User: The target is the bacterial UPF0102 protein GX474_08500.

Target sequence: MPTFVHREESMEGKKRDTLKTGRRGEELAVNYLKSKGFQIFHTNWRAGHKELDIVAGKDGTIHFIEVRSRSRGSIVSPEQTVDRSKQRMVMAAARIYMARYNIRAEARFDVMALVFGPEGTEGSDYELKYIPDAFTLLL

Starting minibinder: SERERLEAELERLRDRLSKLMEKISEAAAEANKDPNNLTPEQDAAMAAYFKEFFSIQRQIGRVKKALQ

Predicted complex (target, then binder):
Amino acid sequence: MPTFVHREESMEGKKRDTLKTGRRGEELAVNYLKSKGFQIFHTNWRAGHKELDIVAGKDGTIHFIEVRSRSRGSIVSPEQTVDRSKQRMVMAAARIYMARYNIRAEARFDVMALVFGPEGTEGSDYELKYIPDAFTLLL
Amino acid sequence: SERERLEAELERLRDRLSKLMEKISEAAAEANKDPNNLTPEQDAAMAAYFKEFFSIQRQIGRVKKALQ
């Protein structure tokens, strides 16, 4: 799996970056996907309480990409897999998305894991891991 | 030649795809301004764009297979 490391500056920004880190993680994920030839259809798509982070297409397949991010040193890792409950929620949202837009393409569920530099580190750095086909059991 | 015709068709399909992606990107950006208030017209337009996107992708797949 490819890993991408990039550094950003600002130690004070780290404490306030919880919301920026979420948005930044999605922006980094989108940029990575574009560099790999994906066409981005939606970001932060919502229907009622259902939410999809990134919806993209490549080679005739629709991809639903869950973005997970953490600060390095957190007691919780961003895990390369998503727990079963979250998997079911993402798959349910994807079904609504595909039904709304009458999409009959094969669907894949991927994870983009980002780990940002620890609090106190000068500049910003991150590692990015793209895990294709992270949910292999689809309904 | 047959190869030359297939390569030209592949180029035409990729150009159509690129133009379609501009439309999808614009529609998606507009939808993201107010994602809970999509109109039926916005949904229908996006559905038509997706139908065309996956149709073009299937055609590209067929042309690529023929070029093997």

Model: Every structure and effect described here comes from computational prediction rather than measurement.

User: The binder's F54, in helix 2, rests against the target's F41, G60, I103 and A105. Is F54M predicted to strengthen or weaken the complex?

Model: Weaken it. The variant has no reliable placement on the target, so its contacts are unknown. Methionine may fill this largely nonpolar patch less well than a ring. The starting design remains the parent.

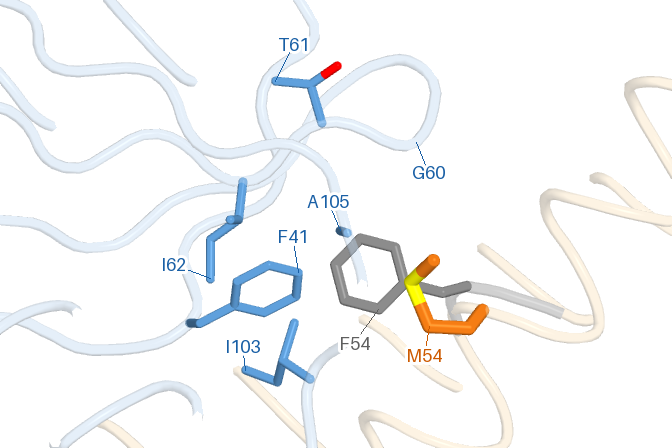
F54M near the target's F41, I103 and A105, with the old side chain gray, the new one orange and target residues blue. Throughout, dashed lines are the polar contacts of just the one model drawn; some don't hold up in repeat predictions, and the text doesn't count them.

User: Q57, in helix 2, lies against the target's loop residues D59 and G60. Is Q57M predicted to bind worse than the parent?

Model: No, they're comparable, and the parent stays. M57 only grazes the target's D59, suggesting that glutamine's contact there contributes little.

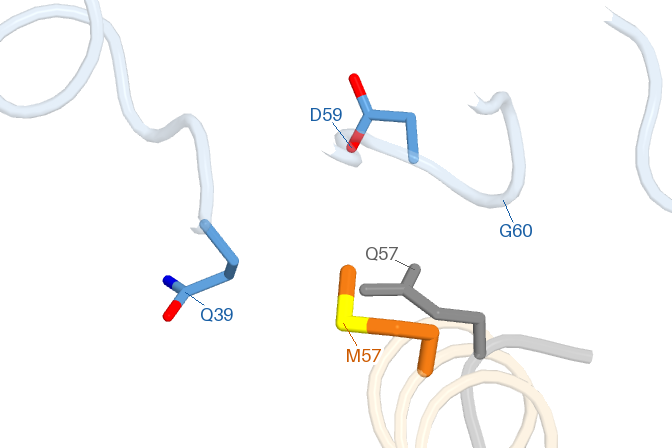
Q57M beside the target's D59 and G60.

User: A31, in helix 1, just reaches the target's H42. Which better describes A31Y in the predictions: a stronger binder or a weaker one?

Model: A far stronger binder, and the new parent. Y31 lies against the target's H42 and W45 and hydrogen-bonds to the backbone of R46. Tyrosine probably suits this strand by offering both an aromatic face and a hydroxyl, beyond alanine's reach.

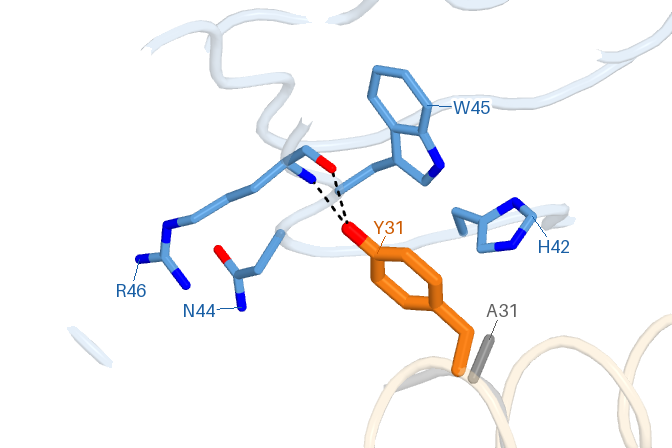
A31Y with the target's H42, W45 and R46.

User: F50, in helix 2, contacts the target's F41, Y97, Y101 and I103. Quick sanity check on F50W: predicted gain, loss, or wash?

Model: A large loss, so it is dropped. No dependable binding arrangement emerges, leaving no contacts to explain why tryptophan fares badly in this parent.

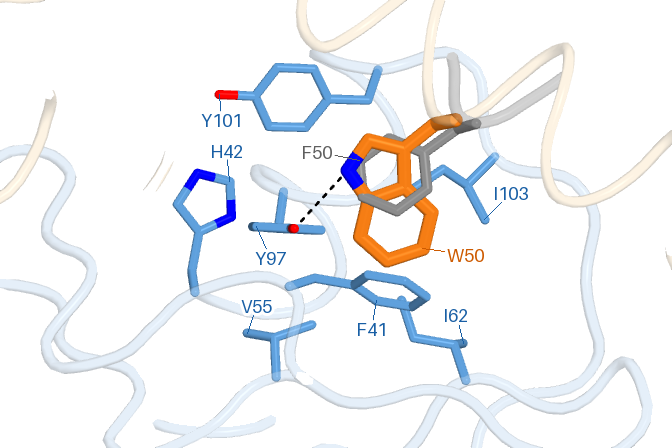
F50W among the target's F41, Y97, Y101 and I103.

User: I24, in helix 1, sits on the target's F41. Does I24W strengthen or weaken the modelled complex?

Model: Weakens it greatly, so I24 stays. W24 still meets the target's F41 and hydrogen-bonds to the backbone of I40. However, the binder's Y31 loses its contacts, while its N36 takes over bonding to the target's R46. The new bonds apparently cannot make up for dislodging Y31.

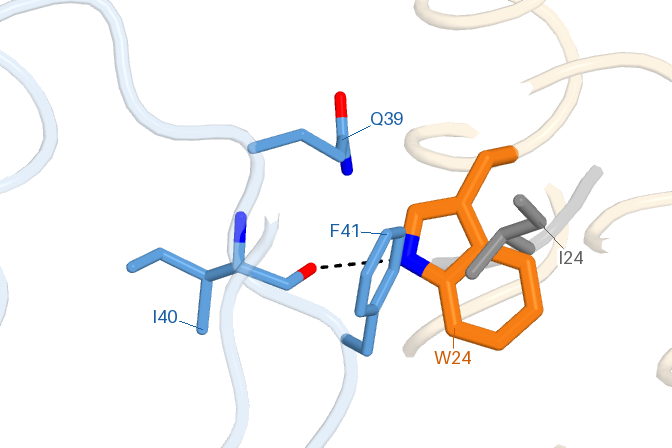
I24W beside the target's I40 and F41.

User: M21, in helix 1, leans on the target's Q39 and F41. Is M21Q expected to bind worse than the parent?

Model: No, better, and it is carried forward. Q21 stays against the target's Q39 and adds a hydrogen bond to it, plausibly a better match for that polar amide. The binder's I24 and M46 also gain contact with the target's Q39 and F41, respectively.

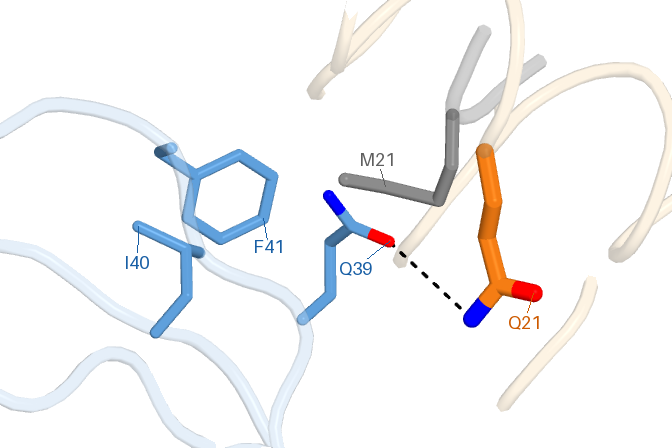
M21Q near the target's Q39 and F41.

User: I24 now touches the target's Q39 and F41, while D43, in helix 2, forms a salt bridge with the target's R100. Is I24N+D43Y a stronger or a weaker predicted binder?

Model: A weaker one, so neither mutation is kept. N24 has no stable contact, and Y43 lies on the target's R100 and Y101. The binder shifts, and Y31 lets go of the target's W45 and R46. That may explain the loss, though this variant cannot apportion blame.

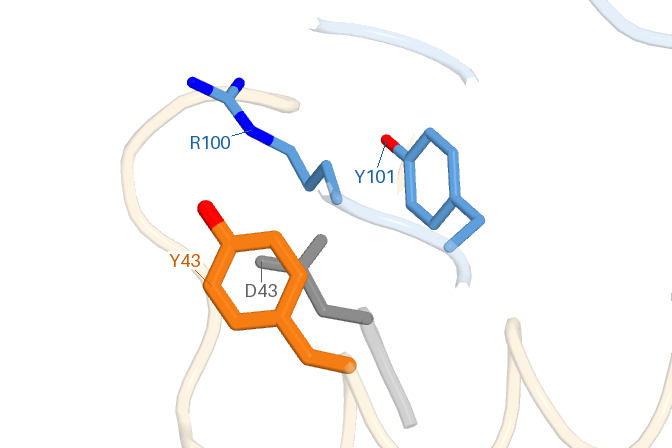
D43Y with the target's R100 and Y101.

User: The binder's loop residue L38 brushes the target's R100, and A47, in helix 2, meets the target's Y101. L38Y+A47V: computed gain, loss, or wash?

Model: Loss, and the parent stands. Y38 finds no lasting partner, while V47 still meets Y101. The binder's N32 loses its bond to the target's T43 backbone, and its M46 leaves the target's F41 and H42. Added bulk at either position may unsettle the neighbours.

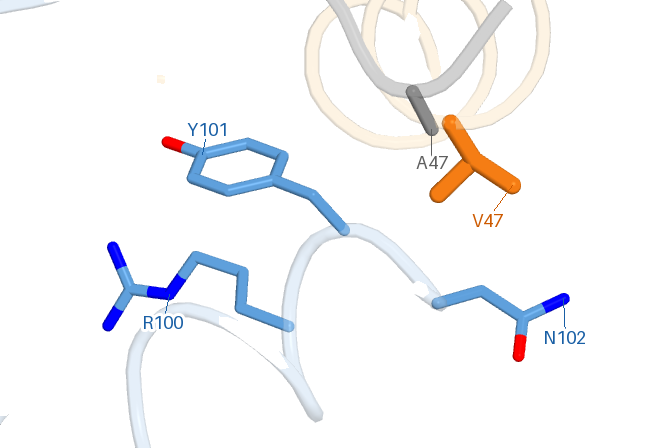
A47V beside the target's R100 and Y101.

User: Back to I24, which rests on the target's Q39 and F41. Is I24Y predicted to strengthen or weaken the complex?

Model: Weaken it sharply, so it is discarded. Y24 makes no consistent contact, and Y31 loses the target's W45 and R46, despite new contacts elsewhere. Isoleucine's shape may help seat helix 1 so that Y31 can reach them.

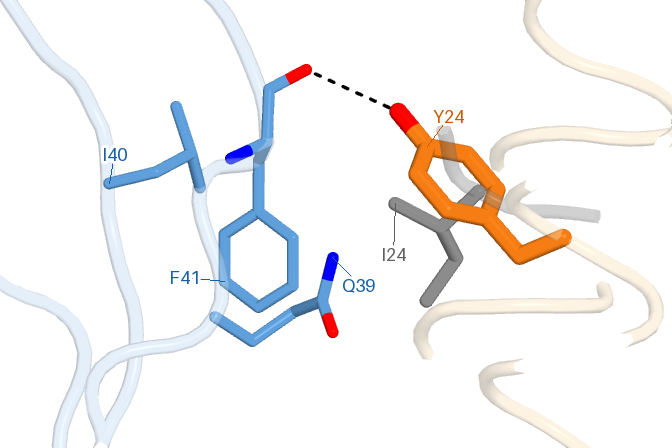
I24Y near the target's Q39 and F41.

User: I24N alone replaces that same contact with the target's Q39 and F41. Is its predicted binding worse than the parent's?

Model: Yes, far worse, and I24 is retained. N24 holds nothing steadily, and Y31 loses the target's H42, W45 and R46. A short polar side chain probably cannot cover the target's F41 ring. Since I24N+D43Y loses less, D43Y may partly compensate there.

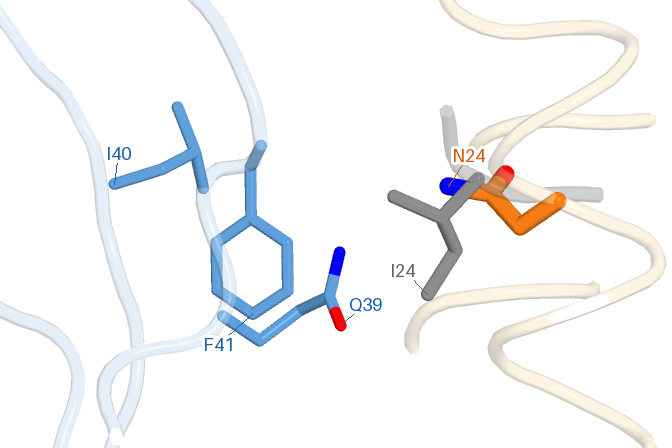
I24N beside the target's Q39 and F41.

User: Y31 engages the target's H42, W45 and R46, whereas K33, also in helix 1, has no regular target partner. Is Y31E+K33G modelled as a stronger binder or a weaker one?

Model: A much weaker one, and it is set aside. E31 touches and hydrogen-bonds to the target's H42 but misses W45 and R46. Losing the ring is a likely cost, and glycine may also loosen the helix.

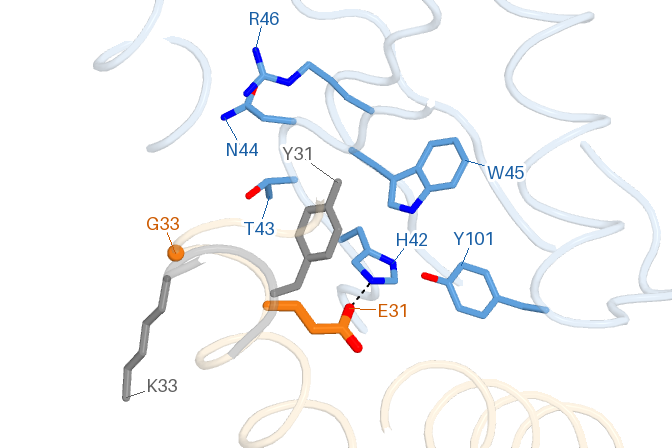
Y31E+K33G with the target's H42, W45 and R46.

User: N32, in helix 1, hydrogen-bonds to the target's T43 backbone, and F50 nestles among the target's F41, Y97, Y101 and I103. Quick check on N32K+F50S: predicted gain, loss, or wash?

Model: Gain, making this the parent. K32 only skims the target's T43, and S50 keeps just F41 and I103. Elsewhere, the binder's S25 and D43 gain hydrogen bonds to the target's Q39 and Y101, respectively, and F54 gains the target's I103. The helices may settle more favorably, but neither mutation can be credited alone.

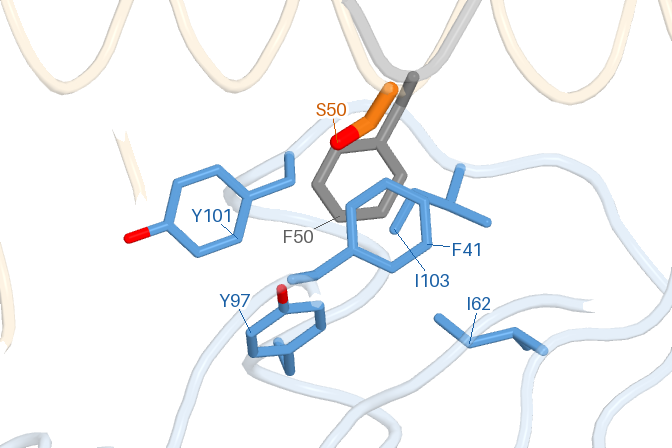
F50S among the target's F41, Y97, Y101 and I103.

User: In this parent, Y31 still holds the target's H42, W45 and R46. Does Y31E alone strengthen or weaken the predicted complex?

Model: Weakens it, so Y31 stays. E31 makes only a hydrogen bond to the target's H42. Although the binder's K32 gains bonds to the target's T43, these polar contacts seem unable to replace tyrosine's packing and backbone bond.

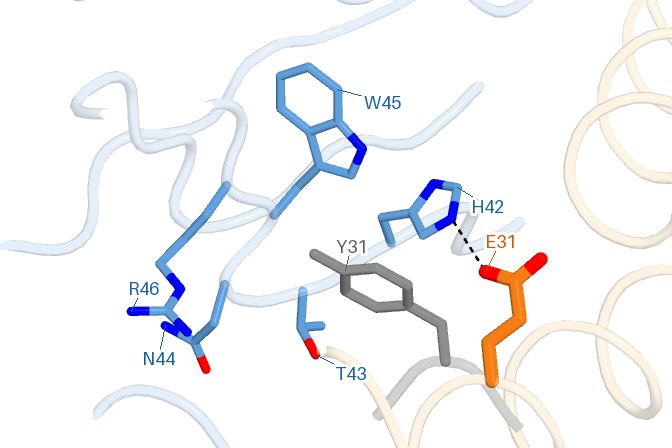
Y31E near the target's H42, T43, W45 and R46.

User: Q21 touches and hydrogen-bonds to the target's Q39, and A28, in helix 1, grazes the target's I40 and F41. Is Q21G+A28G predicted to bind worse?

Model: No, it's comparable, and the parent is unchanged. G21 bonds to the target's Q39 through its own backbone, and G28 lightly touches the target's F41 and H42. New bonds from K32 to the target's T43 and N44 may offset those lost to its Y101 and R104.

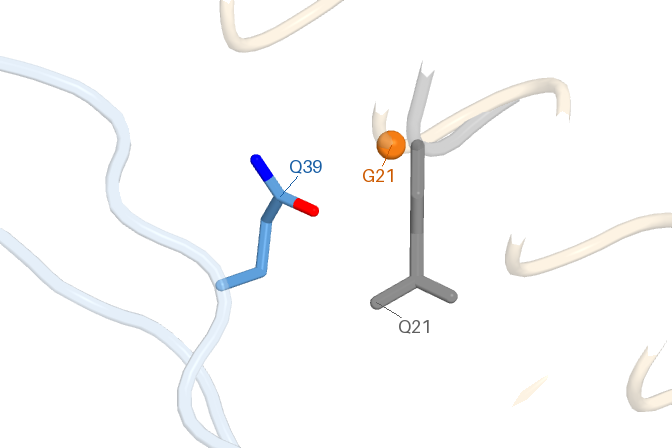
Q21G beside the target's Q39.

User: K32 skims the target's T43, and the binder's L38 now has no stable contact. Which describes K32G+L38Y: stronger or weaker expected binding?

Model: Far weaker, so both are dropped. G32 has no steady partner, and Y38 just reaches the target's H42. The binder moves, breaking Y31's packing on the target's H42 and W45 and S25's bond to its Q39. That shift probably causes the loss, and either mutation could drive it.

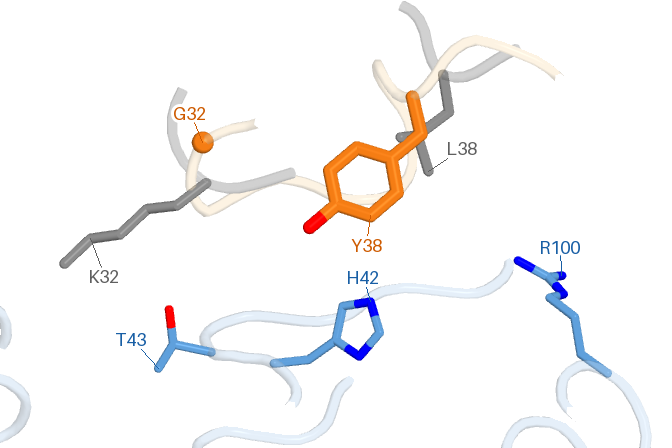
K32G+L38Y with the target's H42, T43 and R100.

User: I24 still sits against the target's Q39 and F41. I24V: modelled gain, loss, or wash?

Model: A large loss, and isoleucine stays. V24 touches the same residues, yet S25 loses the target's Q39, and Y31 comes off the target's H42 and W45. Removing even one carbon appears to alter how helix 1 sits.

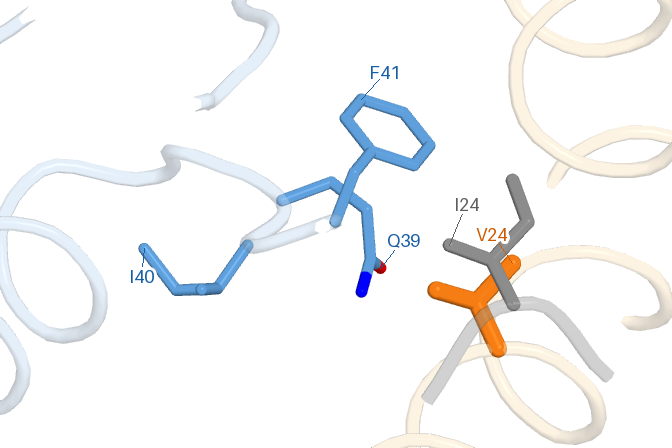
I24V near the target's Q39 and F41.

User: F53, in helix 2, covers the target's Q39, F41 and G57. Does F53W strengthen or weaken the computed complex?

Model: Does neither, so F53 remains. W53 keeps those partners and extends to the target's K58 and G60. The binder's Q21 and R58 lose their hydrogen bonds, perhaps cancelling the extra packing.

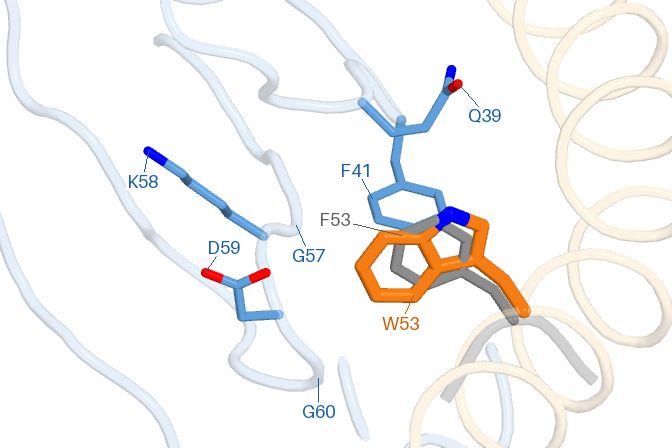
F53W with the target's F41, G57, K58 and G60.

User: S50 touches the target's F41 and I103. Is S50W predicted to bind worse than the parent?

Model: No, they're comparable, and S50 stays. W50 adds the target's V55, G57, I62, Y97 and Y101, hydrogen-bonding to Y97. The binder's S25, D43 and F54 each lose a contact, which may balance that. Given the earlier F50W loss, tolerance for tryptophan seems to depend on the rest of the binder, which now carries Q21 and K32.

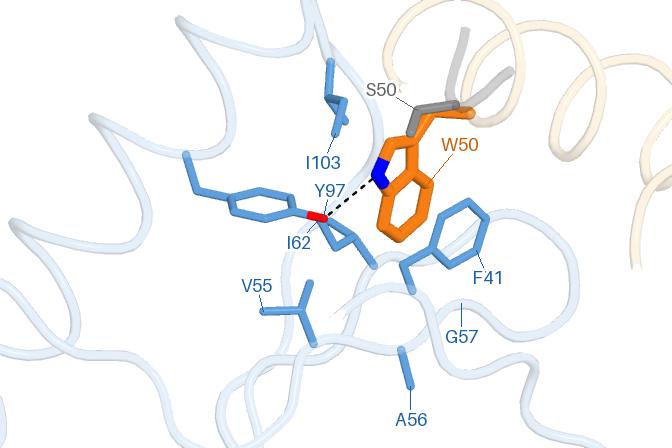
S50W among the target's F41, V55, I62, Y97 and I103.

User: Which design is best overall?

Model: The one carrying M21Q+A31Y+N32K+F50S, which has a confidently modelled interface and is predicted to bind far better than the start.

Final sequence: SERERLEAELERLRDRLSKLQEKISEAAAEYKKDPNNLTPEQDAAMAAYSKEFFSIQRQIGRVKKALQ

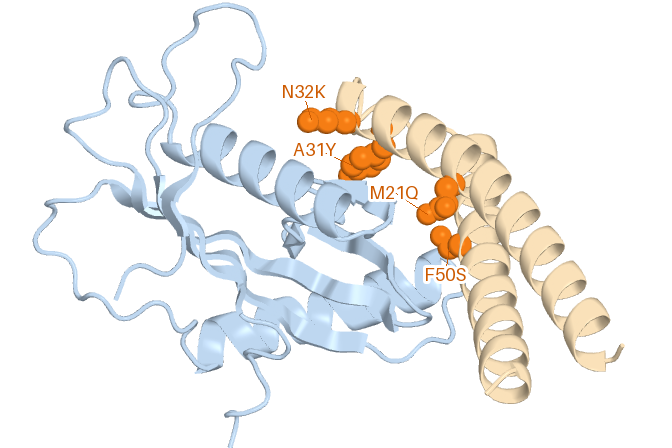
The whole final complex, with the target pale blue, the binder pale orange and side chains that differ from the start as orange spheres.

User: What does this target want from a binder?

Model: On helix 1, the predictions favor tyrosine at 31, spanning the target's H42 and W45 and bonding to its R46 backbone. They also favor isoleucine at 24, against the target's Q39 and F41. Larger, smaller and polar replacements there all fare badly and disturb Y31. Glutamine at 21 beats methionine beside the target's Q39, though its side chain appears dispensable alongside A28G.

On helix 2, they favor phenylalanine over methionine at 54, in the target's nonpolar patch around F41, I62 and I103. Position 53 accepts either aromatic tried, and 57 takes glutamine or methionine. Serine or tryptophan serves at 50 with Q21 and K32 present. The binder's D43, M46 and A47 meet the target's helix around R100 and Y101, but none is tested alone.

The predictions argue against glutamate at 31, both pairs containing L38Y, and mutations that pull Y31 off its strand, even when they add contacts elsewhere.